# Reshaping a minibinder against a Nannocystis XRE-family regulator

The target is a transcriptional regulator from Nannocystis that contains an XRE-family HTH domain.

Target sequence: MSEELYDLAREQYERRYMAALAQRIRAIREERGLTQQSVARAAGIASDMVSRLENGHYTSPGLRTLLRIADGMGVPLALLLPDLPGPAASPESTLLALLNSIAQRAQPHELELLLDLAKVVIGRDRP

Starting binder: DELEALVEATFRRLKPEMERAQAEFEEIERAHEARRAADPDYDPDDPEADAEYYARYEQYQYRQDFFYDFFRFLYLLLQ

Co-folded model of the target and the binder:
Amino acid sequence: MSEELYDLAREQYERRYMAALAQRIRAIREERGLTQQSVARAAGIASDMVSRLENGHYTSPGLRTLLRIADGMGVPLALLLPDLPGPAASPESTLLALLNSIAQRAQPHELELLLDLAKVVIGRDRP
Amino acid sequence: DELEALVEATFRRLKPEMERAQAEFEEIERAHEARRAADPDYDPDDPEADAEYYARYEQYQYRQDFFYDFFRFLYLLLQ
């Protein structure tokens, strides 16, 4: 159970990270009035690579490709990189953030699941 | 124990929902690629060309983020 949950959390983190990176690339490019084609040309990469990355069809770009894209947009690579906590982040701050996130987005049956878990956790800690 | 059993039951209930949402989006993605390939006038630099797809992608990401956060929460509860 715990190993399966950890593996799924890592896989989903990677998906979420690449989606956030794609959204940041698109946002920066549009803010600077650049086309996908002009960024690809400046970066020295295939003309559809920027489109594929922004659309989620290119999920494993190399670091060198990301450097070239950043250079083509005139920004440092660090600006493309989202700051998302990984599955090994600090438990205390991560647990509170996750609880808030889940509660805000839960459908009614999902909120009931969360409340059932909370009741068991709280019951364990009460004298 | 009671917490571990409830975590397992919760995971088993939510995982198929996440997988169905992923399968549904993969079909949307395939349809989008087919529409791109079939359109001789497709222009990736037209701001409207992929607008509907990005809207659906954002909705999908919102839903996957929920499942991902819930599974991380379950993992941390067992630590």
């Amino acid at each position: 159970m715990s190993e399966e949950l950890y593996d799924l959390a890592r896989e989903q983190y990677e998906r979420r990270y690449m989606a956030a990176l794609a959204q940041r690339i698109r946002a920066i490019r549009e803010e600077r009035g650049l086309t996908q084609q002009s960024v690809a040309r400046a970066a020295g990469i295939a003309s559809d690579m920027v489109s594929r990355l922004e659309n989620g069809h290119y999920t494993s770009p190399g670091l060198r490709t990301l450097l070239r894209i950043a250079d083509g947009m005139g920004v440092p690579l660090a600006l493309l990189l989202p700051d998302l906590p990984g599955p090994a982040a600090s438990p205390e701050s991560t647990l509170l953030a996750l609880l808030n996130s889940i509660a805000q987005r839960a459908q009614p049956h999902e909120l009931e699941l969360l409340l059932d878990l909370a009741k068991v956790v709280i019951g364990r800690d009460r004298p | 124990d009671e917490l571990e059993a409830l975590v397992e039951a919760t995971f088993r209930r939510l995982k198929p929902e996440m997988e169905r949402a992923q399968a549904e989006f993969e079909e949307i993605e395939r349809a989008h690629e087919a529409r791109r390939a079939a359109d001789p006038d497709y222009d990736p630099d037209d701001p409207e060309a992929d607008a509907e797809y990005y809207a659906r992608y954002e909705q999908y990401q919102y839903r996957q983020d929920f499942f991902y956060d819930f599974f991380r929460f379950l993992y941390l509860l067992l630590q």

However plausible they look, all structures and binding effects here are computed, not measured.

## Step 1

The binder with Phe11Arg, Phe66Gln and Leu76His should bind far less avidly than the incumbent, which is the starting design. In that design, Phe11 rests on target Met1, Glu4, Leu5 and Leu8; Phe66 on target Ile102, Arg105, Ala106 and Glu110; and Leu76 on target Thr94 and Leu95. The variant cannot be placed reliably, probably because polar groups replace hydrophobic anchors in several patches at once. The incumbent stays.

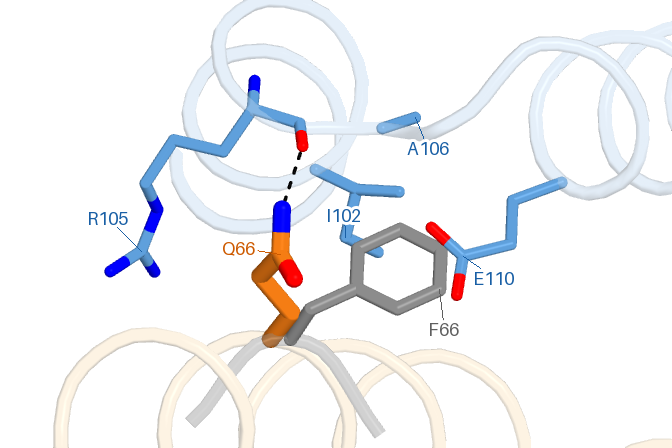
Phe66Gln beside target Ile102, Arg105, Ala106 and Glu110, with the old side chain gray, the new one orange and target residues blue. Each close-up shows one of several predicted models, with close polar atoms joined by dashes; the text follows the consensus of the predictions, so the two can differ.

## Step 2

The bottom line on Asp1Met and Tyr75His is that predicted binding is essentially unaffected. The binder's first residue loses its salt bridge to target Arg124. In helix 2, His75 keeps the tyrosine's contact with target Tyr6 but not with Ser2 or Leu5. These contacts appear dispensable, though neither substitution is kept.

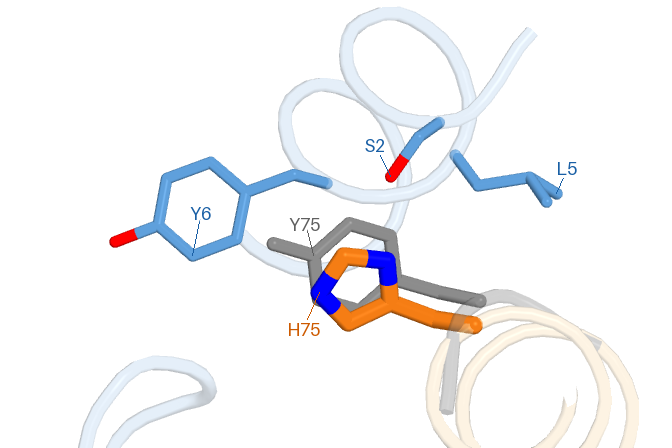
Tyr75His with target Ser2, Leu5 and Tyr6.

## Step 3

With Glu33Thr, Arg72His, Leu74Tyr and Leu78Gln, predicted affinity falls sharply. Binder position 33 loses its hydrogen bond to target His57, while His72 retains arginine's packing and adds target Pro87. Tyr74 keeps target Leu117 but loses Leu5, and Gln78 only grazes the target, as leucine did. A bulky, hydroxyl-bearing ring may fit poorly between target leucines, but no single cause is isolated. All are discarded.

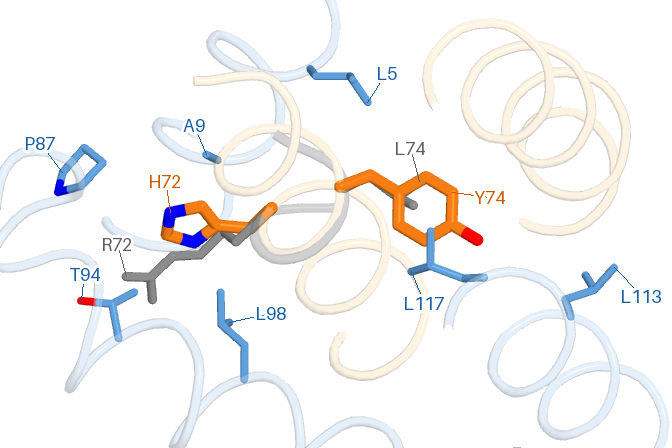
Arg72His and Leu74Tyr near target Leu5, Ala9, Pro87, Leu98 and Leu117.

## Step 4

The predicted effect of Leu14Ile and Arg36His on binding is about null. In helix 1, Ile14 lies against target Leu113 just as leucine does, consistent with a conservative hydrophobic swap. Binder Arg36 only brushes target Ser51 and Asn55, so its replacement forfeits little. The incumbent is unchanged.

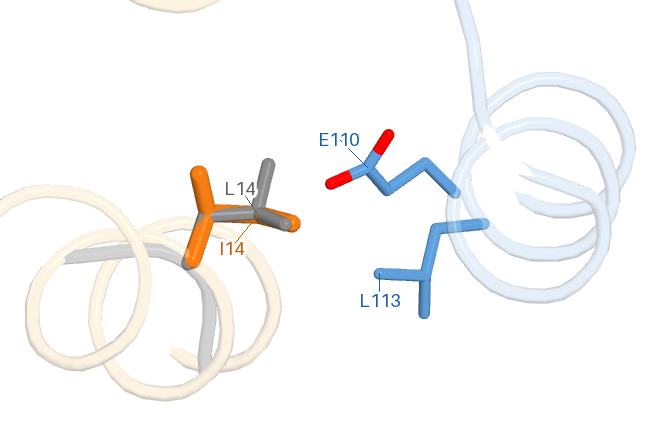
Leu14Ile beside target Glu110 and Leu113.

## Step 5

Compared with the incumbent, the binder carrying Ala9Arg, Glu19Arg and Ala49Gly shows a predicted gain in affinity. None of the old side chains holds a steady target contact. Arg19 now forms a salt bridge from helix 1 to target Glu11, while Arg9 and Gly49 remain unengaged. Offering a positive charge to an acidic neighbor plausibly helps, although it is not tested alone. All three substitutions enter the new incumbent.

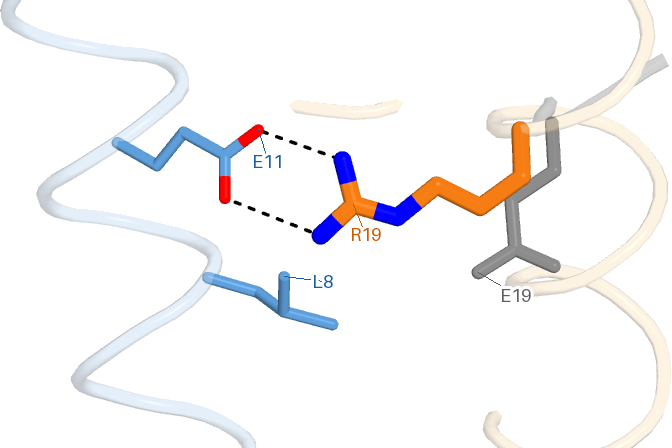
Glu19Arg with target Leu8 and Glu11.

## Step 6

The binder with Glu2Arg and Phe67Val should bind less avidly than the incumbent. Arg2 still leans on target Val120, but binder Asp1 loses its salt bridge to target Arg124. Val67 gives up a faint contact with target Glu110. Positive charge near the target's arginine may be unwelcome, or the smaller side chain may support helix 2 less well. Both are dropped.

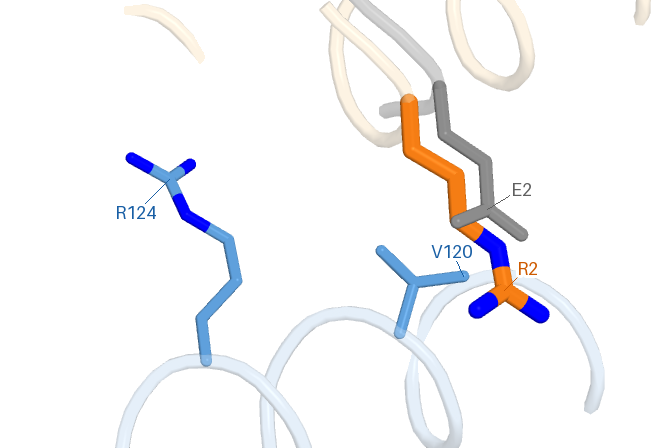
Glu2Arg near target Val120 and Arg124.

## Step 7

For Val7Phe and Gln64Met, the verdict is poorer predicted binding. Phe7 packs against target Leu117, which valine hardly reaches, but binder Glu2 and Leu3 lose target Val120. Met64 gives up glutamine's packing and backbone hydrogen bond with target Arg15. The larger ring may nudge helix 1 out of place. The pair is rejected.

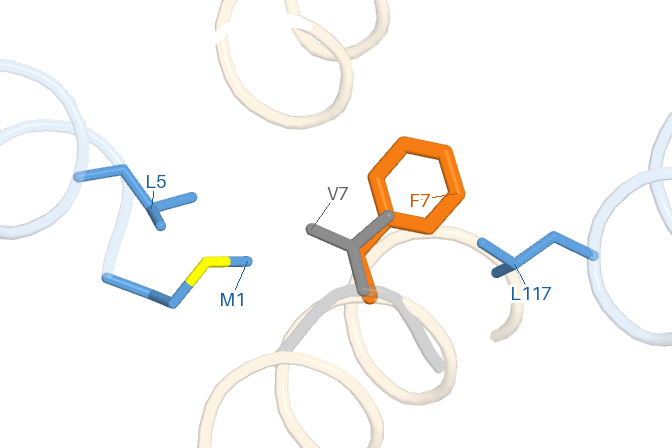
Val7Phe with target Met1, Leu5 and Leu117.

## Step 8

With Arg12Ile and Tyr60Phe, modelled affinity falls. Isoleucine cannot reproduce binder Arg12's salt bridge to target Glu4, and the bridge from binder Arg19 to target Glu11 also disappears. Position 60 loses only a glancing contact with target Arg15. Weaker charge pairing along the target's first helix is a likely explanation, and the incumbent stands.

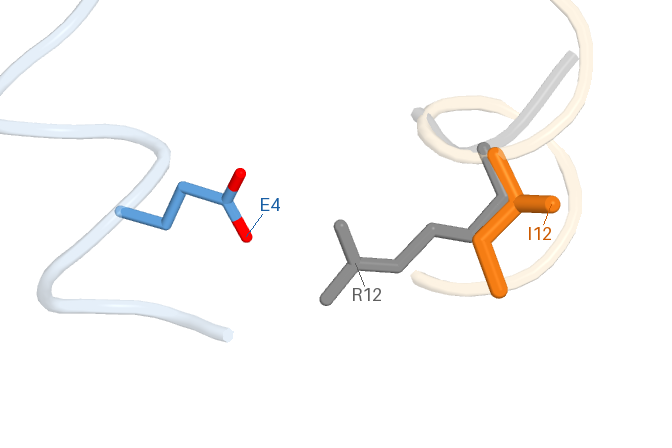
Arg12Ile beside target Glu4.

## Step 9

Glu17Pro, Gln61Trp and Phe70Ile have a strongly unfavorable predicted effect on binding. Pro17 loses the hydrogen bond to target His109 and may distort helix 1. Trp61 trades a hydrogen bond to target Arg15 for broader packing. Ile70 retains target Ile102 but no longer reaches Leu114 or Leu117, so it probably underfills this hydrophobic patch. None is carried forward.

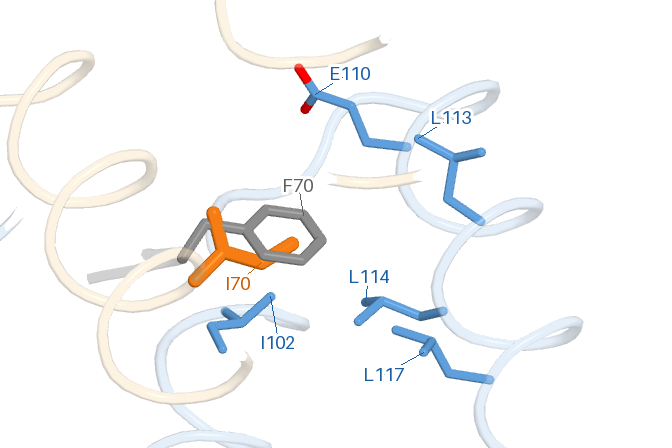
Phe70Ile among target Ile102, Leu113, Leu114 and Leu117.

## Step 10

Relative to the incumbent, the binder carrying Glu2Lys, Phe71Leu and Leu78Arg shows a predicted loss of affinity. As with arginine, lysine at position 2 keeps target Val120 while binder Asp1 loses its bridge to target Arg124. Leu71 shifts from target Leu5 and Leu8 to Leu8 and Ala9, and Arg78 settles against target Ser2. Thinner coverage of target Leu5 may contribute. The incumbent remains.

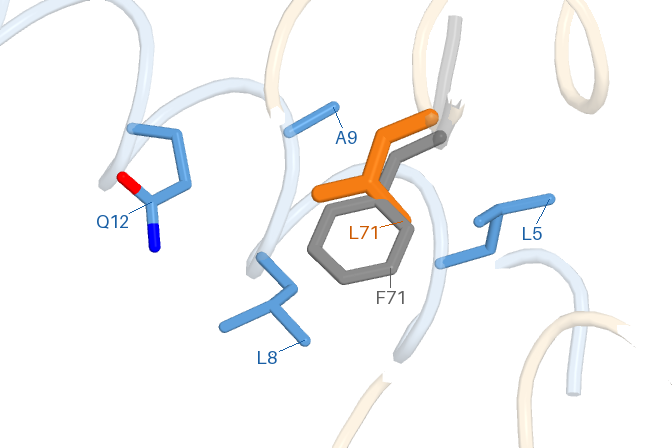
Phe71Leu with target Leu5, Leu8, Ala9 and Gln12.

## Step 11

The binder with Asp1Asn, Glu2Met, Pro44Asp and Arg63Asn should bind less tightly than the incumbent. Asn1 loses target Arg124, while Met2 keeps target Val120. In the binder's loop, position 44 exchanges packing on target Gln37 for a hydrogen bond to Ser51. Asn63, short and neutral, loses arginine's bonds to target Gln107 and Glu110. That may be the larger cost, since step 2 tolerates losing Asp1. The set is discarded.

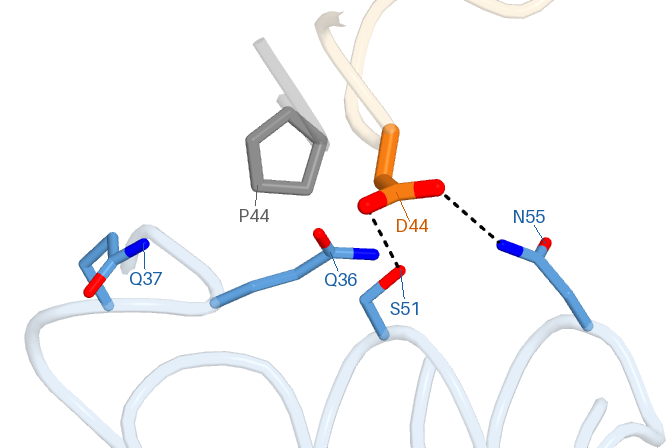
Pro44Asp near target Gln36, Gln37, Ser51 and Asn55.

## Step 12

Leu6Glu, Glu17Leu, Gln61Asn and Asp65Thr add up to improved predicted binding. Glu6 preserves packing on target Leu117 and Val120 but brings a like charge near Asp116. Leu17 removes a like charge near target Glu110, sacrificing the hydrogen bond to His109. Asn61 and Thr65 give up polar bonds to target Arg15, and Thr65 rests on target Arg105. Relieved repulsion at position 17 may help, but these mixed changes do not clearly explain the gain. All four join the incumbent.

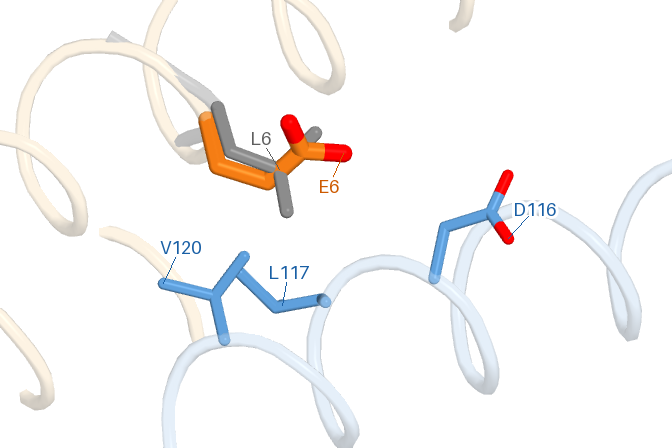
Leu6Glu beside target Asp116, Leu117 and Val120.

## Step 13

With Arg9Asn, Leu14Arg, Leu76Asn and Leu78Glu, predicted affinity drops steeply. Binder Arg9 has no steady partner in the incumbent, but Leu14 covers target Leu113, Leu76 covers target Thr94 and Leu95, and Leu78 meets target Met1. No trustworthy binding arrangement emerges for the variant. As in step 1, polar replacements probably strip away needed hydrophobic packing. All are rejected.

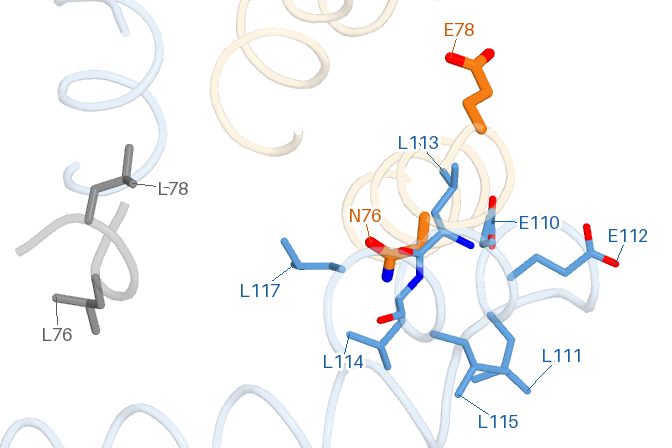
Leu76Asn and Leu78Glu, with the variant laid onto the earlier design's pose and target residues including Leu111, Leu113, Leu114 and Leu117 drawn.

## Step 14

The computed effect of Leu3Trp, Tyr54Glu, Phe71Asp and Leu76Phe on binding is highly unfavorable. Trp3 loses target Val120, and Glu54 keeps a hydrogen bond to target Asn55 without the ring's packing. Asp71 abandons target Leu5 and Leu8, as does binder Phe11, while Phe76 swaps target Thr94 for Leu5. A carboxylate facing leucines likely unsettles this hydrophobic cluster. The incumbent holds.

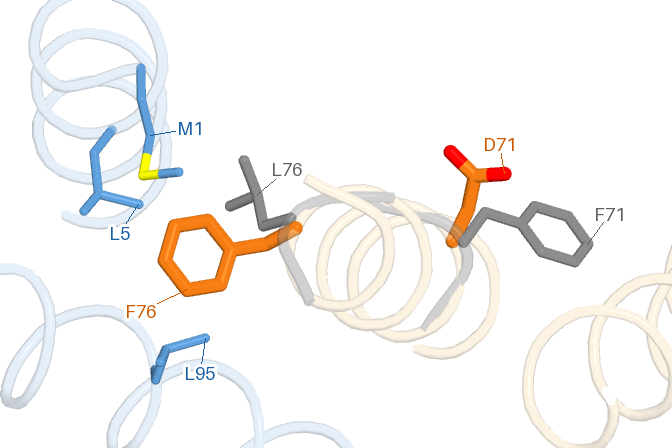
Leu76Phe and Phe71Asp with target Met1, Leu5 and Leu95, the old binder laid onto the new pose.

## Step 15

Against the incumbent, the binder carrying Glu6Arg, Thr65Asp and Arg72Tyr is predicted to lose affinity. Arg6 keeps its packing and removes the like-charge pairing with target Asp116. Asp65 leaves target Arg105 to bond with Gln12 and Arg15. Tyr72 trades a hydrogen bond to target Gln12 for one to the Pro87 backbone. These reasonable-looking contacts do not explain the decline, and none of the substitutions is kept.

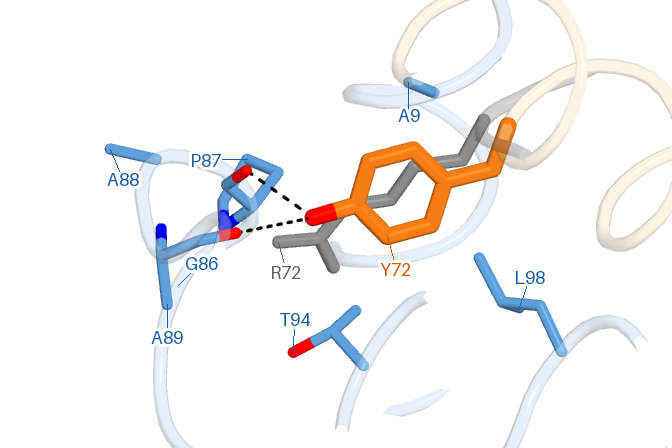
Arg72Tyr among target Ala9, Pro87, Thr94 and Leu98.

## Step 16

The binder with Gln64Met and Arg72Ala should bind more avidly than the incumbent. Met64 only skims target Arg15, against which glutamine packs. Ala72 loses the hydrogen bond to target Gln12 yet still contacts Ala9, Gln12 and Leu98. A small side chain may let helix 2 sit more comfortably here. Met64 also appears in the weaker variant of step 7, but neither substitution is tested alone. Both are kept.

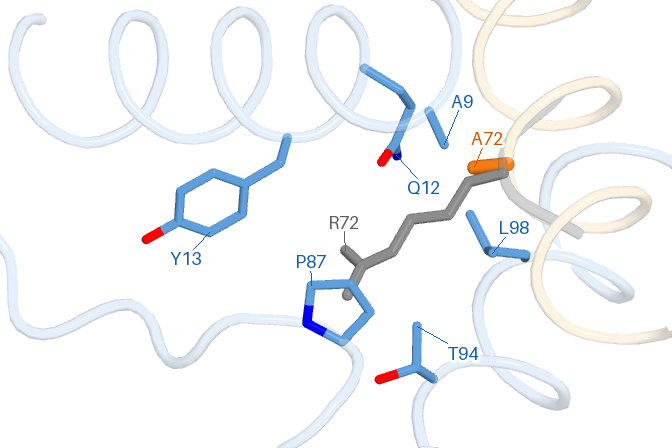
Arg72Ala with target Ala9, Gln12, Tyr13 and Leu98.

## What the predictions favor

The best design combines the substitutions of steps 5, 12 and 16. Its interface is confidently modelled, and its predicted binding is far better than that of the starting design.

Final binder: DELEAEVERTFRRLKPLMRRAQAEFEEIERAHEARRAADPDYDPDDPEGDAEYYARYEQYNYRMTFFYDFFAFLYLLLQ

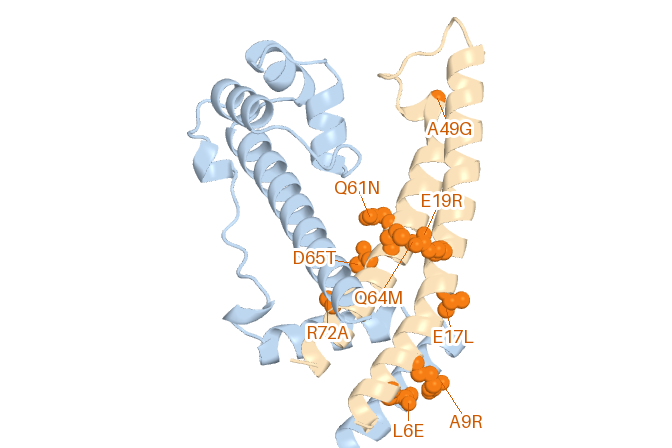
The final complex, with the target pale blue, the binder pale orange and side chains that differ from the start as orange spheres.

The predictions favor a hydrophobic core. Binder Phe11, Phe71 and Leu74 cover target Leu5, while Phe66, Phe70, Phe73 and Leu76 cover the surface formed by target Leu95, Leu98, Ile102 and Leu114. Binder Leu3, Leu14 and Leu77 extend the packing to target Val120, Leu113 and Leu117. Binder position 72 appears to need no more than alanine.

Around that core, the models favor basic binder residues facing target acids: Arg63 with Glu110, Lys15 with Glu4 and, in the final complex, Arg9 with Asp116. Arg12 also seems worth keeping.

Although the evidence comes from grouped substitutions, the predictions argue against polar or charged residues at core positions, a smaller side chain at binder position 70 or 71, proline within helix 1 and positive charge at binder position 2.